Mutating a minibinder against an SH3 domain-containing protein

The target was an SH3 domain-containing protein from Enterobacterales.

Target sequence: MRIFVVLTTFLLVSFNCFSQTQCEEKDNLAQQKGVRFDSYNNGFSVTGHGRLYFYSAPDVACKNKDTFIVPGDVVNAYLDFNGYYSVMYFRGDGSQVEGWVKSSRLKENGTGNGPKQ

Starting binder sequence: QPLPESEIDPPEFEDFLRWAREKMGMSPEEATAAAIAAAQSGEAEDSEELFNRLAERLERQQQ

Structure prediction before any mutation:
């Protein structure tokens, strides 16, 4: 009886935890495997048309529909993974937004936020 | 694979219609037909990519 109850409880908890972490796991993988930009040349401008959304991971299923930038906005890029760049965007009030954006919408603008090597 | 209409984000479509009218001189009917055709082509993974690619193509055709 006691062993059976413990096993049943453990299985139920495991199912719930597994279903809630998919984008977090994808972000962790991308953070480990992503190719780093040189900080002296990591400035990018948003190009193309329409909204450029932030993603919590470099996967189409992980889009944050509440958070986006537009053509002409500038970002600093840090990692390149799976067709996305991880970036930092500074709002006009000085607050920051971090996340992944589709790299096809970004163009090097000749700036950076670190020293040349 | 075609992008279903249910996956097209209404605010993005409204932005596209406004851009098409203001910058390309397209009627809402023309712009909607272009969006449907682009969605049916299956080249885009989502509506964000769809409207960006469509707008770029339309600009090239006008030049």
């Amino acid at each position: 009886m006691r062993i059976f109850v413990v096993l049943t409880t453990f299985l139920l908890v495991s199912f719930n935890c597994f279903s809630q972490t998919q984008c977090e796991e994808k972000d962790n993988l991308a953070q480990q495997k992503g190719v780093r930009f040189d900080s002296y040349n990591n400035g990018f401008s948003v190009t193309g048309h329409g909204r450029l959304y932030f993603y919590s991971a470099p996967d189409v299923a992980c889009k944050n529909k509440d958070t986006f930038i537009v053509p002409g906005d500038v970002v600093n890029a840090y990692l390149d993974f799976n067709g996305y760049y991880s970036v930092m965007y500074f709002r006009g009030d000085g607050s920051q937004v971090e996340g992944w954006v589709k790299s096809s919408r970004l163009k090097e603008n000749g700036t950076g936020n670190g020293p040349k090597q | 694979q075609p992008l279903p209409e249910s996956e097209i984000d209404p605010p993005e479509f409204e932005d596209f219609l406004r851009w098409a009218r203001e910058k390309m001189g397209m009627s809402p009917e023309e712009a909607t037909a272009a969006a449907i055709a682009a969605a049916q082509s299956g080249e885009a993974e989502d509506s964000e990519e769809l409207f960006n690619r469509l707008a770029e193509r339309l600009e090239r055709q006008q030049q």

All structures and outcomes here were computed by a predictive model, and none was confirmed by experiment.

Round 1 changed the binder's D to Y at position 46 and N to Y at position 52. D46, in a loop, had formed salt bridges with target K63 and K102, hydrogen-bonded to Y55 and rested against V60. N52, in helix 3, had hydrogen-bonded to the target's H49 backbone and leaned on R105. The pair was predicted to diminish binding greatly, leaving the starting design as the running best. No reliable pose emerged, perhaps because bulky, neutral rings could not replace these short polar groups.

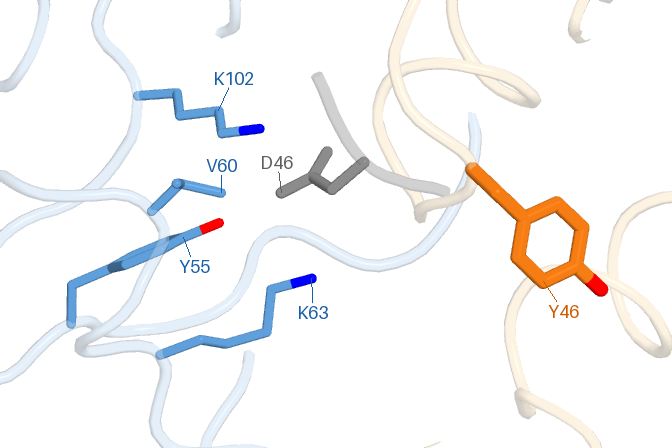
Binder D to Y at position 46 is overlaid on the earlier pose near target Y55, V60, K63 and K102, with the old side chain gray, the new one orange and target residues blue. These views use one predicted model apiece and draw its polar contacts as dashes; the text goes by what most predictions agree on, which may be fewer bonds.

Round 2 combined D to A at position 46, the partner of the two target lysines, with E to T at position 59, which had packed against and hydrogen-bonded to target H49. The modelled interaction got much weaker. The binder could not be placed confidently, plausibly because two separate polar attachments were removed at once.

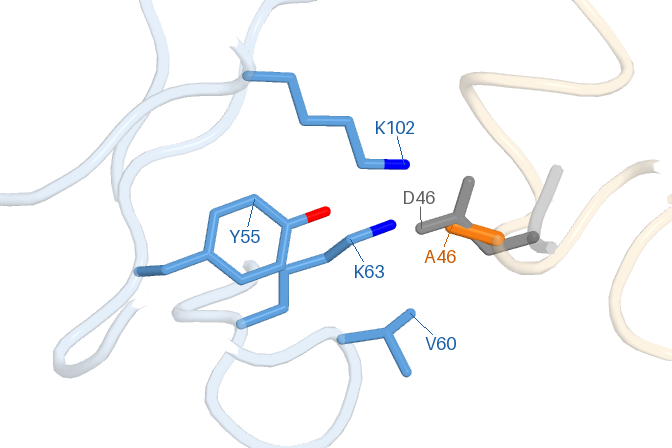
Binder D to A at position 46 is overlaid on the earlier pose beside target Y55, V60, K63 and K102.

Round 3 tried E to S at position 45 and E to A at position 49. These glutamates had only brushed target V60 and K102, respectively. The mutations were predicted to be harmful, and the pose became uncertain. Such faint contacts explained little, although negative charge near the target's lysines may have helped from a distance.

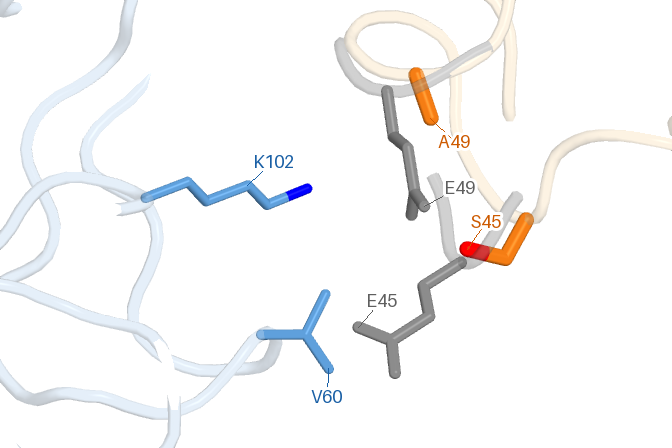
Binder E to S at position 45 and E to A at position 49 appear with target V60 and K102.

Round 4 introduced E to W at position 48 and N to R at position 52, the contact with the target's H49 backbone. Binder E48 had lain against target L52, Y53 and K102, hydrogen-bonded to Y55 and the Y53 backbone, and formed salt bridges with K63 and K102. The change was predicted to destabilize the complex severely. No trustworthy contacts remained to inspect, but tryptophan probably could not reproduce a network built around a carboxylate.

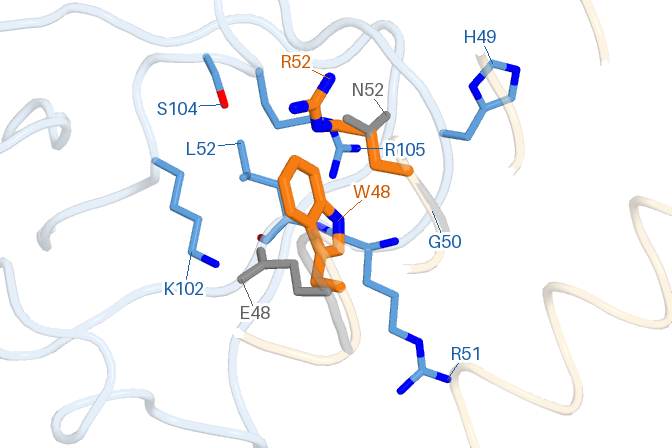
Binder E to W at position 48 and N to R at position 52 are overlaid on the earlier pose near target H49, L52, K102 and R105.

Round 5 changed E to P at position 56, which had grazed target G48 and H49, and E to D at position 59, a hydrogen-bond partner of that histidine. Predicted binding diminished sharply, with no dependable pose. Proline lacks the backbone hydrogen that a helix uses for bonding and may have distorted helix 3, while aspartate may have fallen short of the histidine.

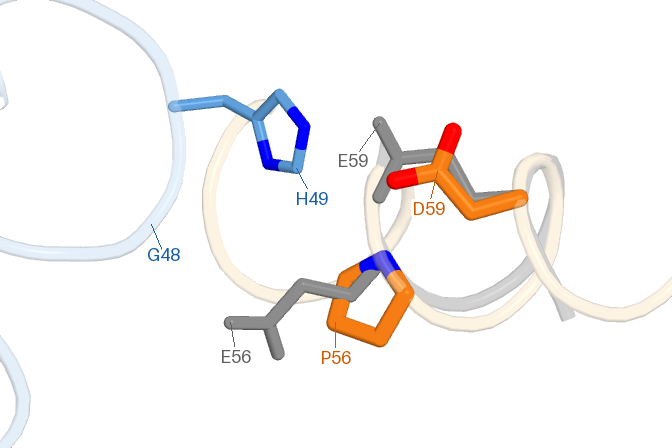
Binder E to P at position 56 and E to D at position 59 are overlaid on the earlier pose by target G48 and H49.

Round 6 paired E to Y at position 12, where helix 1 had rested on target Y53, with D to E at position 46, beside the target's lysines. The modelled interaction got far weaker and its geometry was unresolved. Glutamate kept the charge at 46, so its extra length, the changed residue at 12, or both could have been responsible.

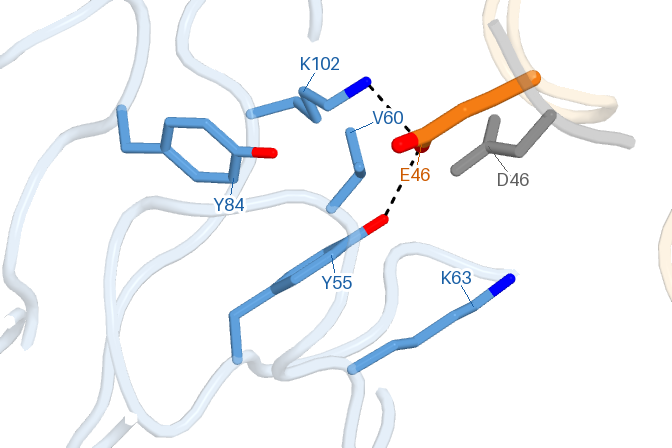
Binder D to E at position 46 is shown among target Y55, V60, K63, Y84 and K102.

Round 7 made E to I at position 12 and N to H at position 52, whose original side chains had met target Y53 and the H49 backbone, respectively. This was predicted to be very harmful, and no clear binding mode appeared. Isoleucine removed a charge and histidine reshaped a hydrogen-bond donor, and either might have spoiled the fit.

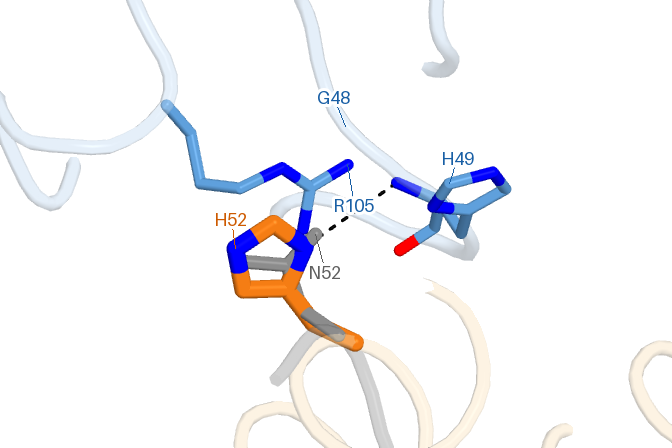
Binder N to H at position 52 appears beside target G48, H49 and R105.

Round 8 changed A to N at position 55 and E to K at position 59. Both original residues had sat against target H49. The pair was predicted to destabilize the complex greatly, leaving its arrangement in doubt. Asparagine may have crowded the histidine, and lysine brought positive charge toward an already basic surface.

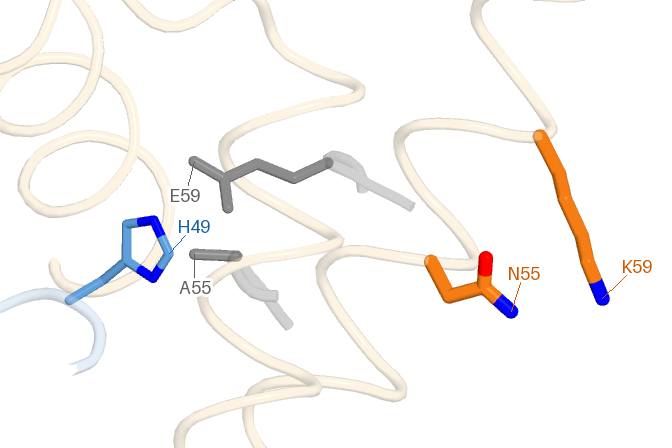
Binder A to N at position 55 and E to K at position 59 are overlaid on the earlier pose around target H49.

Round 9 tested E to Q at position 12 and E to A at position 59, previously in contact with target Y53 and H49, respectively. The modelled interaction got weaker, without a convincing pose. As in round 3, two acids had disappeared, which suggested that negative charge mattered, though the loss of E59's hydrogen-bonding group offered another explanation.

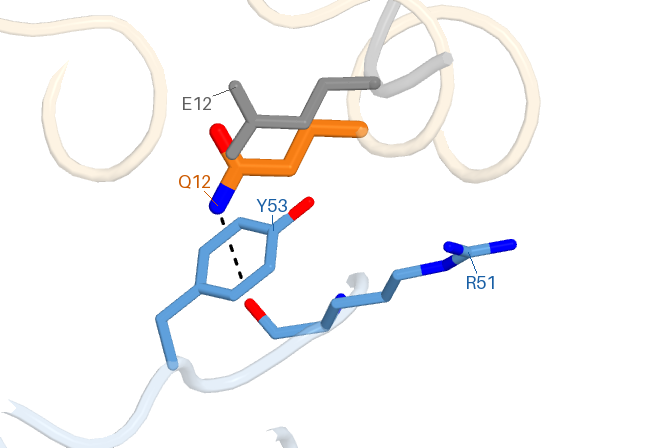
Binder E to Q at position 12 is shown with target R51 and Y53.

Round 10 brought P to E at position 11, which had skimmed target R51, and N to E at position 52, next to target H49 and R105. These were predicted to diminish binding, and placement was unreliable. Adding acids was evidently not enough. Unlike asparagine, glutamate cannot normally donate a hydrogen bond, which the target backbone may have required.

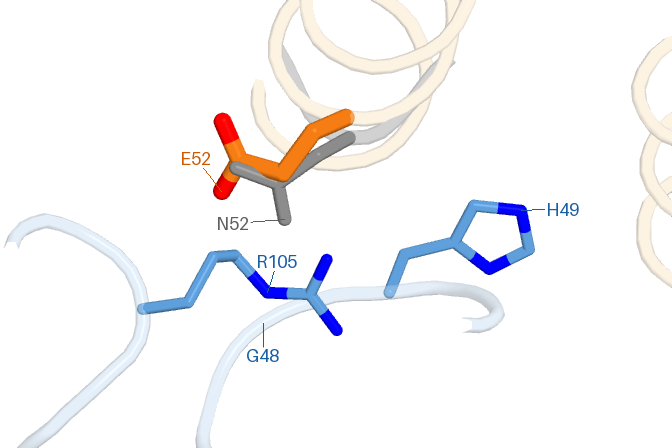
Binder N to E at position 52 appears near target G48, H49 and R105.

Round 11 changed D to E at position 46 and E to R at position 48. Both original acids had paired with target K63 and K102. The result was predicted to be strongly harmful. There was no credible pose, but repulsion between arginine and those lysines was a likely contributor.

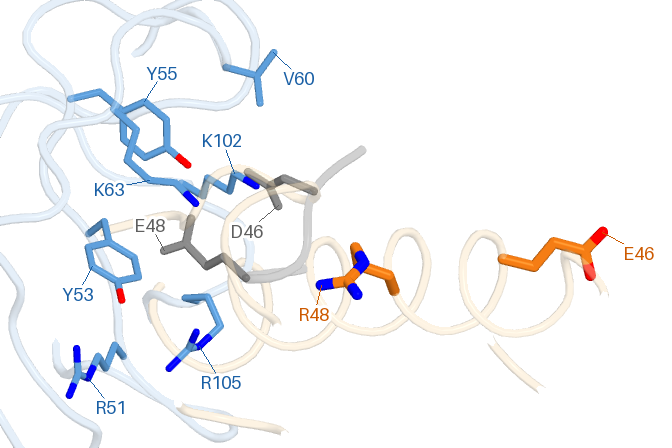
Binder D to E at position 46 and E to R at position 48 are overlaid on the earlier pose near target Y53, Y55, K63 and K102.

Round 12 combined E to Q at position 49, a marginal neighbor of target K102, with N to Y at position 52, the partner of the target's H49 backbone. The modelled interaction weakened greatly and had no well-defined geometry. Tyrosine, arginine, histidine and glutamate at 52 had all accompanied losses, hinting that a small amide fitted best, although none was tested alone.

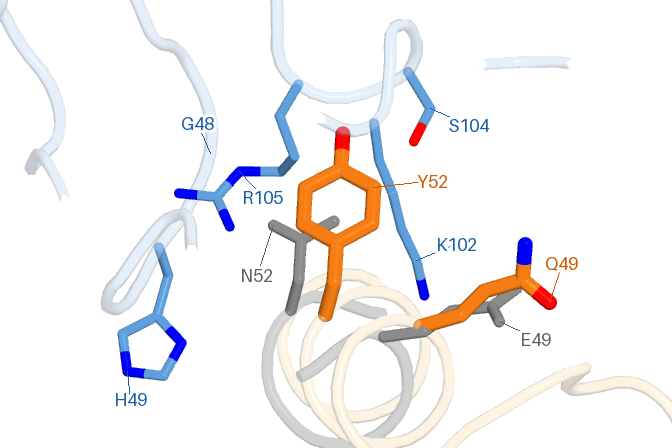
Binder E to Q at position 49 and N to Y at position 52 appear with target H49, K102 and R105.

Round 13 made A to G at position 55 and Q to N at position 62, both in helix 3. The alanine had pressed against target H49, whereas the glutamine had no lasting target contact. The pair was predicted to boost binding greatly and became the running best. G55 only grazed the histidine, and N62 made no steady contact. Binder D9 lost a hydrogen bond to target Y53, and binder D46 lost its hydrogen bond to target Y55 and its packing against V60. These losses did not explain the gain. Removing a methyl group may have given the histidine room, but the two mutations were not separated.

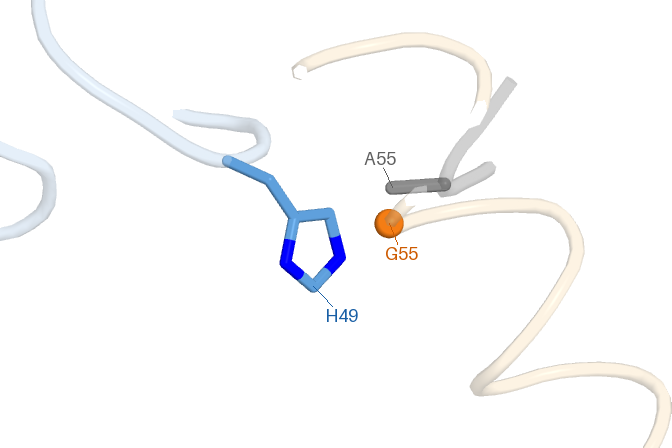
Binder A to G at position 55 is shown beside target H49.

Round 14, built on that design, changed E to N at position 48, amid the target's tyrosines and lysines, and G to Y at position 55, lightly touching target H49. This was predicted to destabilize the complex severely, and neither mutation was kept. The pose was uncertain. Asparagine probably lacked the reach and charge of glutamate, while tyrosine may have crowded the histidine.

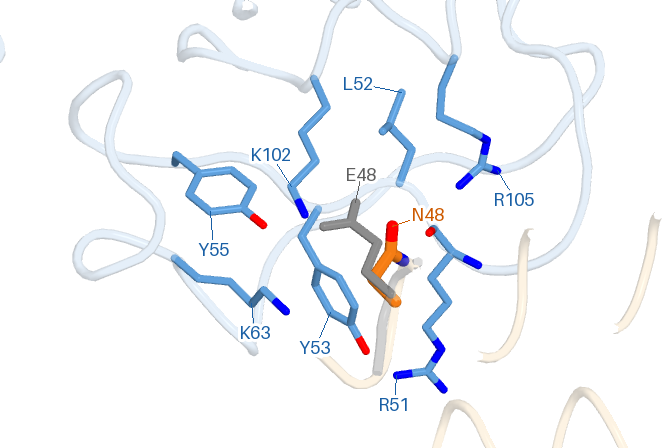
Binder E to N at position 48 is overlaid on the earlier pose near target L52, Y53, Y55, K63 and K102.

Round 15 tried E to R at position 12, which had leaned on target Y53, and F to W at position 51, which had scarcely reached target H49. The modelled interaction got much weaker than in the running best, with no secure placement. Arginine may have been repelled by target R51, and the larger ring may have disturbed the packing of helix 3.

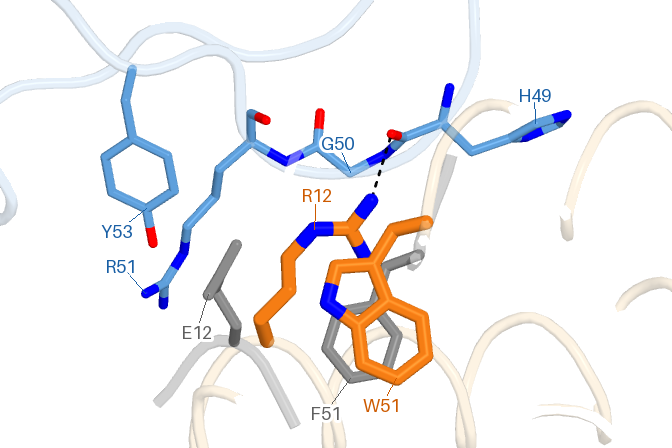
Binder E to R at position 12 and F to W at position 51 appear with target H49, G50, R51 and Y53.

Round 16 changed R to S at position 21 in helix 1 and A to D at position 33 in helix 2. Neither residue had consistently touched the target. The pair was predicted to stabilize the complex and joined the running best. The new residues also stayed off the interface, but binder E12 gained a hydrogen bond to target Y53, while binder E48 lost its salt bridge to target K63. Both mutations made the binder more negative, which may have suited this basic site.

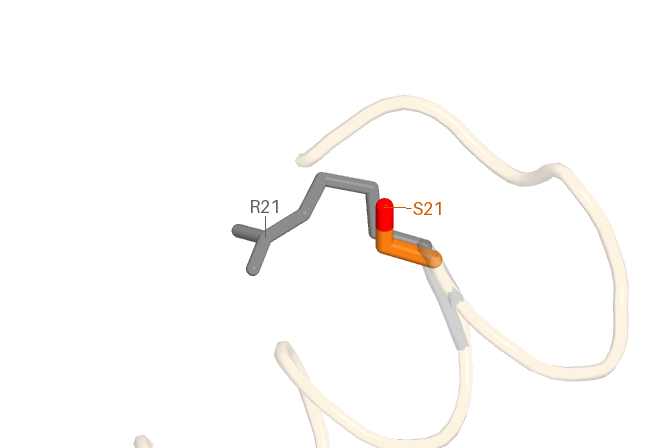
Binder R to S at position 21 is shown with no target residue close enough to draw.

Round 17 introduced D to E at position 9, a loop residue by then only brushing target R51 and K65, and N to E at position 52, still bonded to the target's H49 backbone. Binding was predicted to diminish steeply, so the running best stood. No firm pose emerged. The result echoed round 10 and again suggested a need for the amide, though position 9 could have contributed.

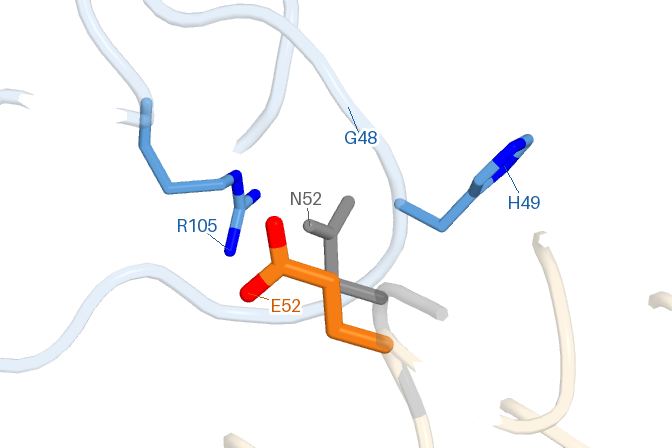
Binder N to E at position 52 is drawn beside target G48, H49 and R105.

Round 18 made L to I at position 3 and E to F at position 5, loop positions without persistent target contacts. The mutations were predicted to be helpful and were kept. Neither new residue engaged the target steadily, although binder E12 now packed against target R51. The effect was presumably indirect, and the removal of an acid showed that net charge could not explain every result.

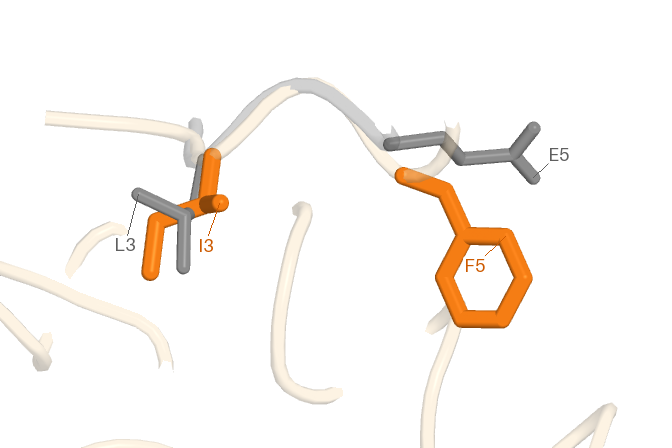
Binder L to I at position 3 and E to F at position 5 are shown with no target residue near enough to draw.

The overall best was the round 18 design, predicted to bind far better than the start. It carried the new residues I3, F5, S21, D33, G55 and N62.

Final binder sequence: QPIPFSEIDPPEFEDFLRWASEKMGMSPEEATDAAIAAAQSGEAEDSEELFNRLGERLERQNQ

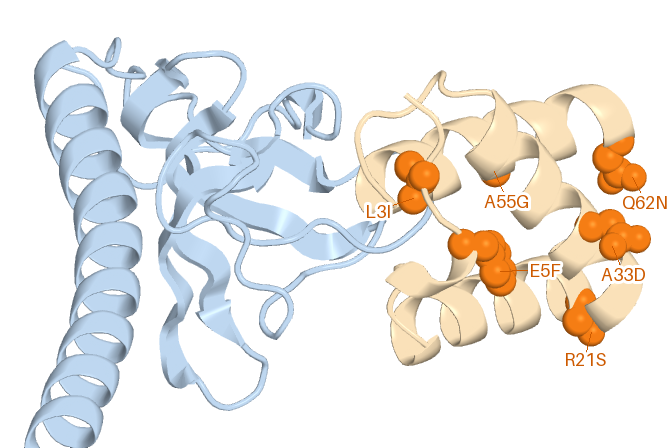
The whole final complex is shown with the target pale blue, the binder pale orange and side chains that differ from the start as orange spheres.

The predictions favored a binder that met this target's basic residues with well-placed acids. In the final model, binder D46 paired with target K63 and K102, and binder D15 with target R51. Binder E48 formed a salt bridge with target K102, hydrogen-bonded to Y55 and the Y53 backbone, and lay against L52 and Y53. Binder E12 touched target R51 and hydrogen-bonded to Y53. Around target H49, the favored binder offered a small amide at 52 for the backbone, a long hydrogen-bonding acid at 59, packing from aromatic W19 and from E56, and glycine at 55.

The predictions disfavored variants that removed, reversed or resized the interface acids, replaced N52, added bulk at 55 or put proline into helix 3. Because mutations always came in pairs, each single-position preference remained an inference. The predicted gains came from designs that kept the central polar residues, trimmed the side chain at 55 and varied positions outside the interface.